A surface that mixes arginine with proline poses an awkward chemical problem: a binder must accommodate flexible, positively charged side chains right beside rigid, nonpolar rings. The site here, on a bacterial phosphoesterase, is such a surface, made of loops and a stretch of helix, and the binder is a nanobody.

Target sequence: MMRIGVLSDTHNNLPDSIPALFDGVDLILHAGDIESPQLLMRLQKVAPVIAVRGNMDPPFTPDPLPRFRMVPLEGKRVLVTHRVGNPKHPPRLLKERLQQVRPDVVVFGHTHHPCNERIGGILFFNPGTAGNMRDGRSLSVGFLEIDDGDIHGGVVYLDRHERF

Starting nanobody: QVQLQESGGGLVQPGGSLTLSCAASGYNFSLYDHGWFRQAPGKENEGVAAIEDDDDITTYADSVKGRFTISRDNAKDTVYLRMNSLKPEDTAIYYCASAEDIYYYGNNADYWGQGTQVTVSS

Predicted starting complex, target first:
């Protein structure tokens, strides 16, 4: 069994509880809107980190993040990208990417709304926002677990009194 | 054969405006990110603005935010850079570039134009 920590939309705010929640995961995926390289270094102390660029991440940096990452994990193909539009009616460019990559899972962010739905045989997984309280939304992270050829997602909400 | 051709450069006074164009051919324009990069005398090449292939999302270097606007016309396979409130420090050769991921590849983008000179001087 492989356990993957998933977070997104930290917006330069990484609650201290998140590294502890991810203790023992094999990998961390960050689906973008990080805004701080120090945040990634804190996560890297827990597990290897794969990240993508979100729309709030600074452009033209010396250490850029790609917009898309395809990550092969225990026979599963995991596509990480910040924006997917409407997964039920994907924009043309996403549809073409999905046909090219043929992922088992699409990990995304941007909306700050958790998503854990299978659509057209693909698991669309959004862990919610891990750091941006501006919208009045509860903070959350996610986990993906790969076990015996299956992949499942789960969302974990942070306790409101466990603040930063 | 892939070609990117910039035009619209020239001499302009501080506070003035200029619009650059980049005509593209030889590839599927709508599936690529596009960007403008510039090289000032004695300086490294730097990213100025980019427009993504998905939803036409735009980004800007801090030094040009609020003054420059990137746009594209998929019917003409053309990228534009509208430059307002120009300053002497904007003086540079401006290059159009394209890549599948313009932010990740940056100065290693797949295709480049020959450049157009912009000079801001009183």

All structures and binding outcomes here are computed estimates, and none has been measured. Numbering runs sequentially along each chain, with no antibody scheme applied.

In the starting model, the nanobody's Asp33, Glu52 and Asp53 form salt bridges with the target's Arg67. Glu52 also reaches target Arg53, and Asp55 pairs with target Arg83. The CDR3 tyrosines and framework Phe37 cover the target's proline-rich loop, from Pro59 to Pro66. This design is the first baseline, and each mutant is compared with the best design so far. All swaps are in the nanobody.

The mutant Leu31Ile + Asp33His + Thr59Asp + Glu100Asp is predicted to diminish binding. It has no reliable docked position, so only the old contacts can guide us. In CDR1, Leu31 rests on the target's Leu93 and Asp33 pairs with Arg67, a bridge that histidine is unlikely to replace. Asp59 would also put a charge beside the target's Pro59. Any of these could contribute.

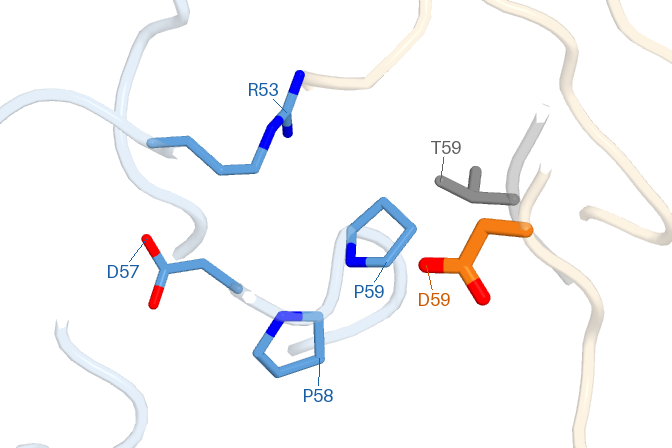
Thr59Asp near the target's Arg53, Asp57, Pro58 and Pro59, with the old side chain gray, the new one orange and target residues blue. Here and below, any dashes link polar atoms that lie close in one sampled model; the text counts only contacts that most of the models share.

Tyr103Glu ranks lower than the baseline. This CDR3 tyrosine lies against the target's Arg53 and Pro59, and with glutamate the model cannot settle on a complex. An acid near an arginine looks attractive, but it may be costly to bury next to a proline and the nanobody's other acids.

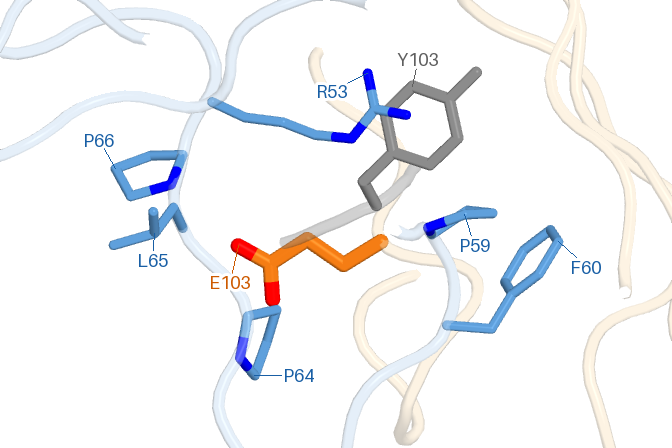
Tyr103Glu laid onto the baseline pose, with target Arg53, Pro59, Phe60 and Pro64 to Pro66.

For Ile57Val + Asp101Lys, the predicted effect is negative. In the baseline, CDR2's Ile57 touches the target's Arg83, while CDR3's Asp101 sits against Pro66 and Arg67 and hydrogen-bonds to the Arg67 backbone. The mutant's placement is uncertain. I suspect the lysine, which brings positive charge toward an arginine, although the pair does not isolate it.

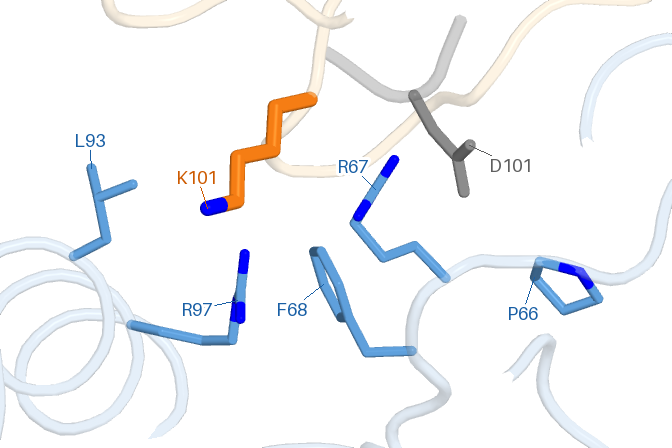
Asp101Lys among the target's Pro66, Arg67, Phe68, Leu93 and Arg97.

Thr59Gln + Tyr103Asp is less likely to bind, by the model. Both original residues touch the target's Pro59, and no dependable complex emerges without them. A longer polar group and a short acid may make poor cover for that nonpolar ring.

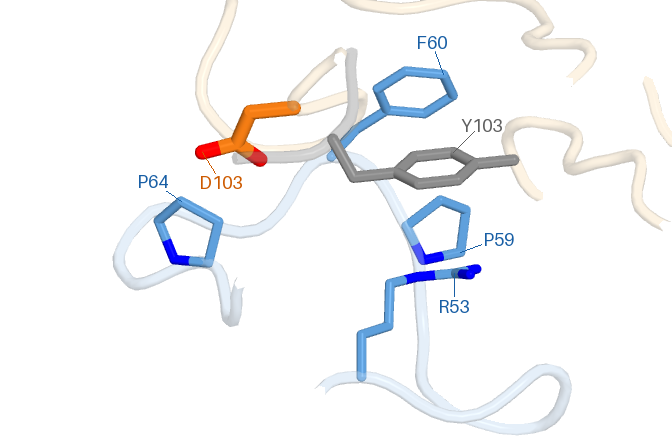
Tyr103Asp laid onto the baseline pose, beside target Arg53, Pro59, Phe60 and Pro64.

Tyr104Trp is expected to reduce affinity. The tyrosine, in CDR3, lies along the target's Pro64, Leu65 and Pro66, and aromatic rings generally stack well on proline. Tryptophan is aromatic too, yet leaves the docking unresolved, which suggests that ring size or shape matters here.

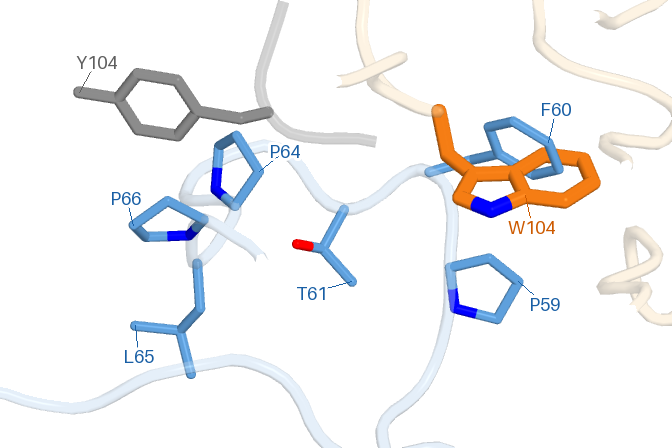
Tyr104Trp laid onto the baseline pose, along target Pro59 to Thr61 and Pro64 to Pro66.

Next door, Tyr103Trp is predicted to diminish binding. Indole could in principle lie against the target's Arg53 and Pro59 as tyrosine does, but the model finds no convincing arrangement. There may be too little room for the extra bulk.

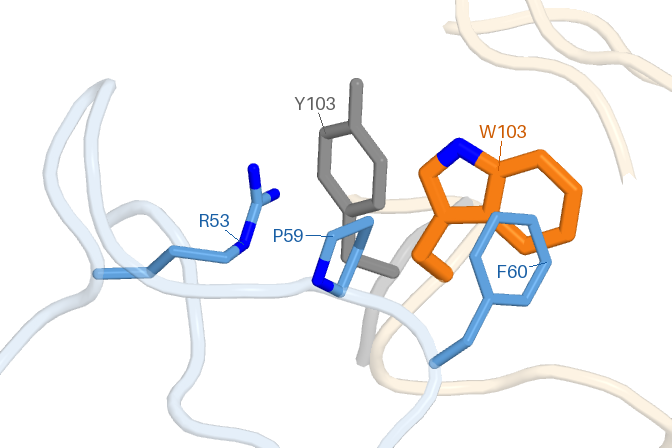
Tyr103Trp beside the target's Arg53, Pro59 and Phe60.

The predicted effect of Glu52Gln + Tyr103Asp is negative. Glutamine keeps the shape of CDR2's Glu52 but lacks the charge that bridges the target's Arg53 and Arg67, while aspartate removes the ring at 103. With no trustworthy complex, I cannot divide the loss between them.

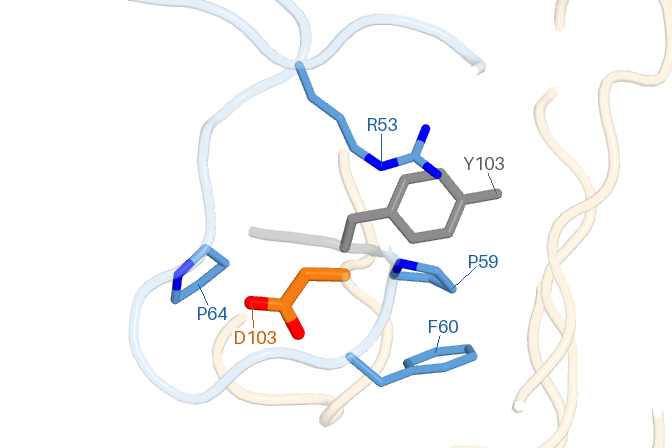
Tyr103Asp laid onto the baseline pose, with target Arg53, Pro59, Phe60 and Pro64.

On its own, Glu52Ser ranks lower, and the nanobody's position becomes uncertain. Serine is neutral and short, so it can neither form the salt bridges nor readily lie along the target's Arg67. This is more direct evidence that the glutamate contributes.

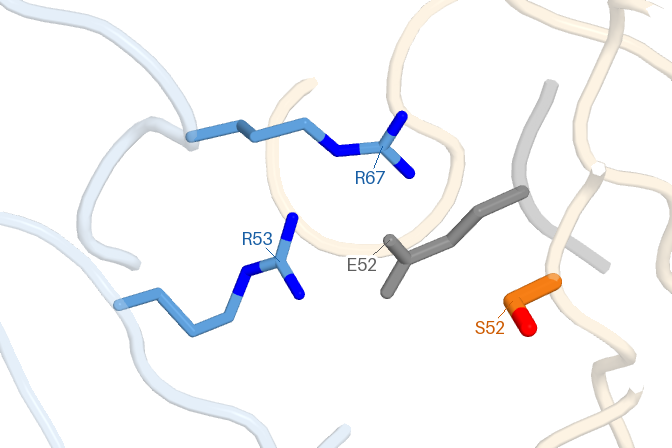
Glu52Ser facing the target's Arg53 and Arg67.

Asp33Glu + Thr59Ala is predicted to boost binding greatly. Asp33 pairs only with the target's Arg67, whereas glutamate, one methylene longer, reaches Arg53 as well. Alanine keeps the contact with target Pro59 while shedding a hydroxyl. Elsewhere, the nanobody's Asp101 gains a salt bridge to Arg53, and Leu31 moves from Leu93 to Arg92 and Glu96 on the target helix. Longer reach and a smaller neighbor for the proline may together let the nanobody seat better, though neither swap is tested alone. This mutant becomes the baseline.

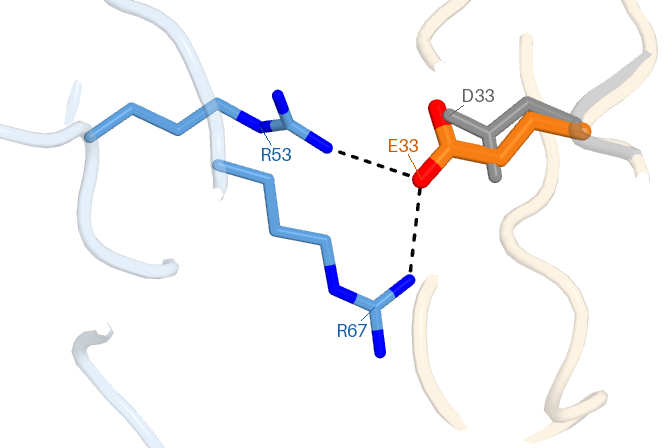
Asp33Glu with the target's Arg53 and Arg67.

Asn28Leu + Ser30Leu + Leu31Ile + Asp53Asn is far less likely to bind, by the model. In CDR1, Asn28 has no lasting target contact and Ser30 only grazes Arg92, but Leu31 rests on the helix. CDR2's Asp53 pairs with Arg67 and touches Leu93. Neutralizing that acid or reshaping the leucine could explain why no stable placement is found, and the added leucines may contribute.

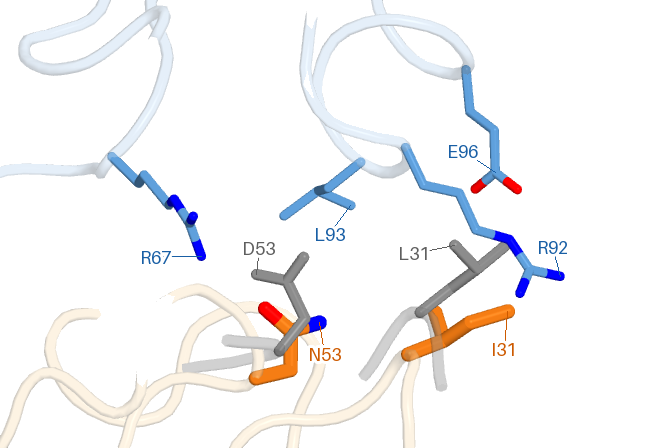
Asp53Asn and Leu31Ile near the target's Arg67, Arg92, Leu93 and Glu96.

Ser30Lys + Ala59Leu is expected to reduce affinity sharply. Lysine would bring a positive charge near the target's Arg92, and leucine adds bulk where a methyl group meets Pro59. Repulsion and crowding are both plausible, but the modelled complex is too uncertain to distinguish them.

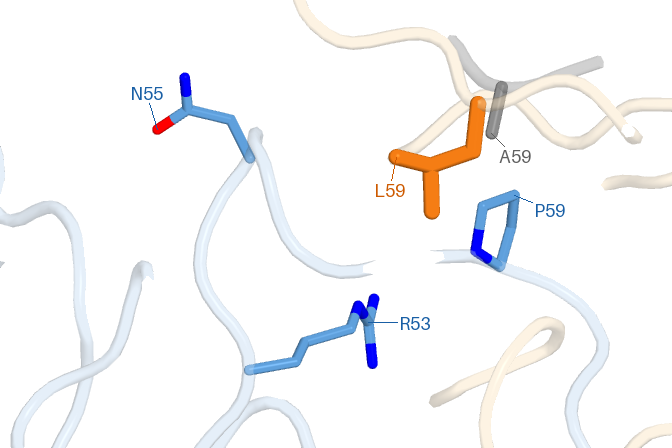
Ala59Leu beside the target's Arg53, Asn55 and Pro59.

Tyr103Gln ranks far higher and becomes the new baseline. Glutamine stays against the target's Arg53 but gives up Pro59, and the nanobody's Glu52 loses its bridge to Arg53. Those losses do not explain the gain. Perhaps a slim, neutral, polar side chain suits this spot better than a ring or an acid. The comparison with glutamate and tryptophan is imperfect, since they were tried before positions 33 and 59 changed.

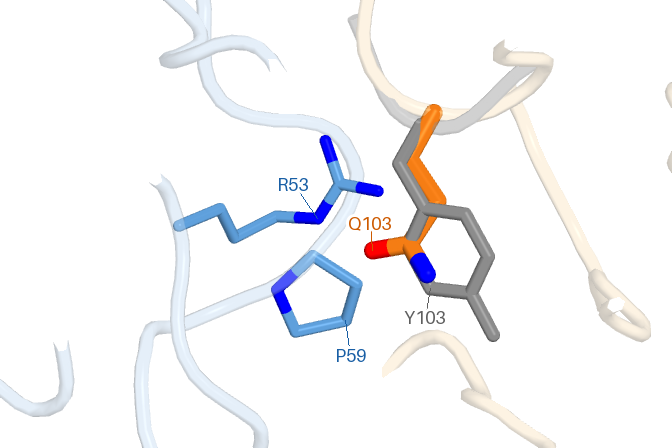
Tyr103Gln with the target's Arg53 and Pro59.

Ser30Thr + Asp56Glu + Ile57Val + Glu100Gln is predicted to enhance affinity. In the current baseline, Ser30 makes a backbone hydrogen bond to the target's Arg92, and Glu100 in CDR3 pairs with Arg97. Afterward, Thr30 only brushes Arg92, and Gln100 lies against Leu93, where a neutral amide may be easier to accommodate than an acid. Val57 keeps the Arg83 contact, and position 56 has no persistent contact either way. The contacts single out no cause, but valine's presence here strengthens the suspicion of Asp101Lys in the earlier pair. All four swaps carry forward.

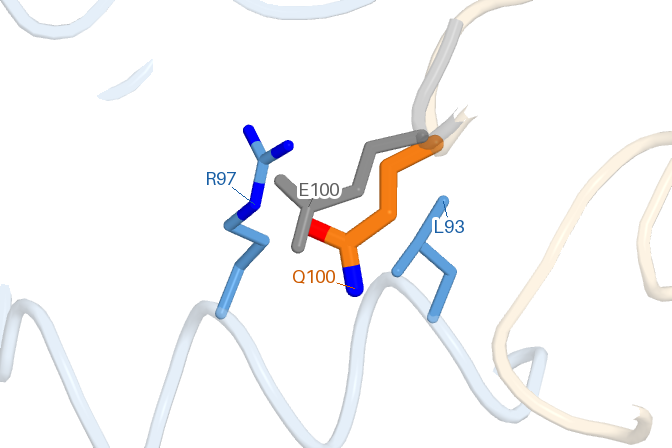
Glu100Gln near the target's Leu93 and Arg97.

For Leu31Ile + Ala50Val + Asp101Ile + Tyr104Lys, the predicted effect is strongly negative. Isoleucine cannot reproduce Asp101's salt bridge to the target's Arg53 or its side-chain hydrogen bonding, and lysine removes the ring lying along Pro64 to Pro66. The other swaps alter the helix contact and a glancing contact between CDR2 and Phe60. No credible complex remains to show which matters most.

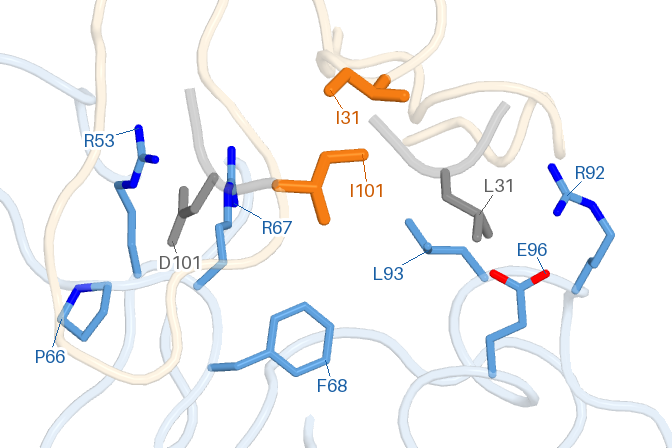
Asp101Ile and Leu31Ile with target residues including Arg53, Arg67, Arg92, Leu93 and Glu96.

Ala59Pro + Asp101Val + Gln103Leu + Tyr104Glu ranks far lower, and its docking is undetermined. Nonpolar groups replace the acid and amide that meet the target's Arg53, while a charge replaces the ring on the proline-rich loop. That looks like a reversal of the matching chemistry, and proline at 59 may also strain the nanobody's backbone.

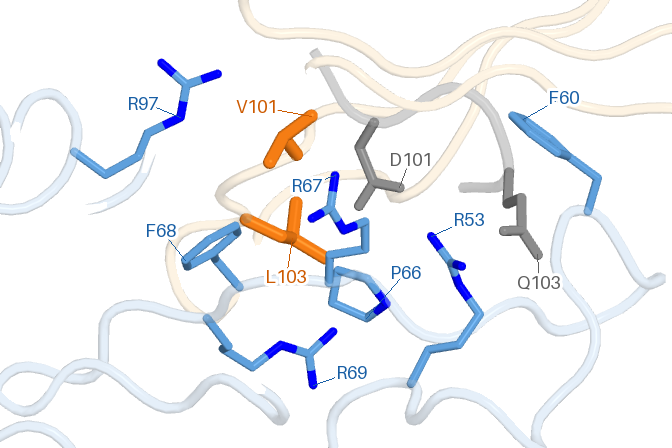
Asp101Val and Gln103Leu with target residues including Arg53, Phe60, Pro66 and Arg67.

The best design overall combines Ser30Thr + Asp33Glu + Asp56Glu + Ile57Val + Thr59Ala + Glu100Gln + Tyr103Gln. It ranks far higher than the start, and its interface is predicted with confidence.

Final nanobody: QVQLQESGGGLVQPGGSLTLSCAASGYNFTLYEHGWFRQAPGKENEGVAAIEDDDEVTAYADSVKGRFTISRDNAKDTVYLRMNSLKPEDTAIYYCASAQDIQYYGNNADYWGQGTQVTVSS

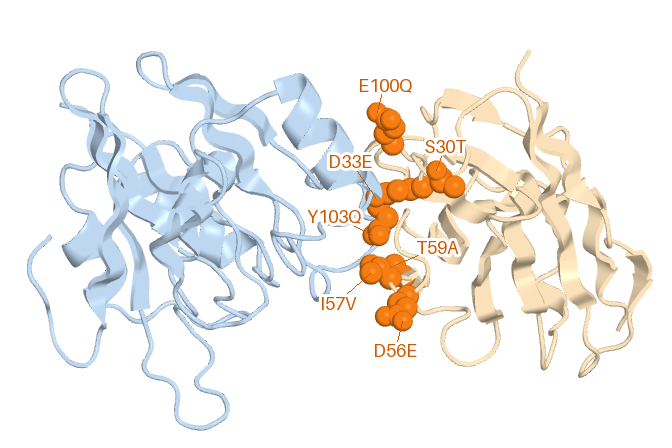
The final complex, with the target pale blue, the nanobody pale orange and side chains that differ from the start as orange spheres.

The predictions favor a nanobody that meets the target's central arginines with well-placed acids. In the final model, Glu33, Glu52 and Asp53 surround Arg67, Glu52 also pairs with Arg83, and Asp101 bridges to Arg53 while hydrogen-bonding to the Arg67 backbone. Glu33 no longer bridges to Arg53, so that contact appears dispensable.

Around this core, the predictions favor modest, uncharged side chains: glutamine at 103 against Arg53, alanine at 59 against Pro59 and glutamine at 100 against Leu93. Tyr104 and Phe37 supply aromatic cover for the proline-rich loop, and Leu31 rests on the helix. Support is most direct at 52, 103 and 104, where single swaps are tested, while the rest comes from combinations or modelled contacts. The computed results argue against removing the core acids, placing lysine near the arginines, putting an acid at 103, enlarging residue 59, or using tryptophan at 103 or 104.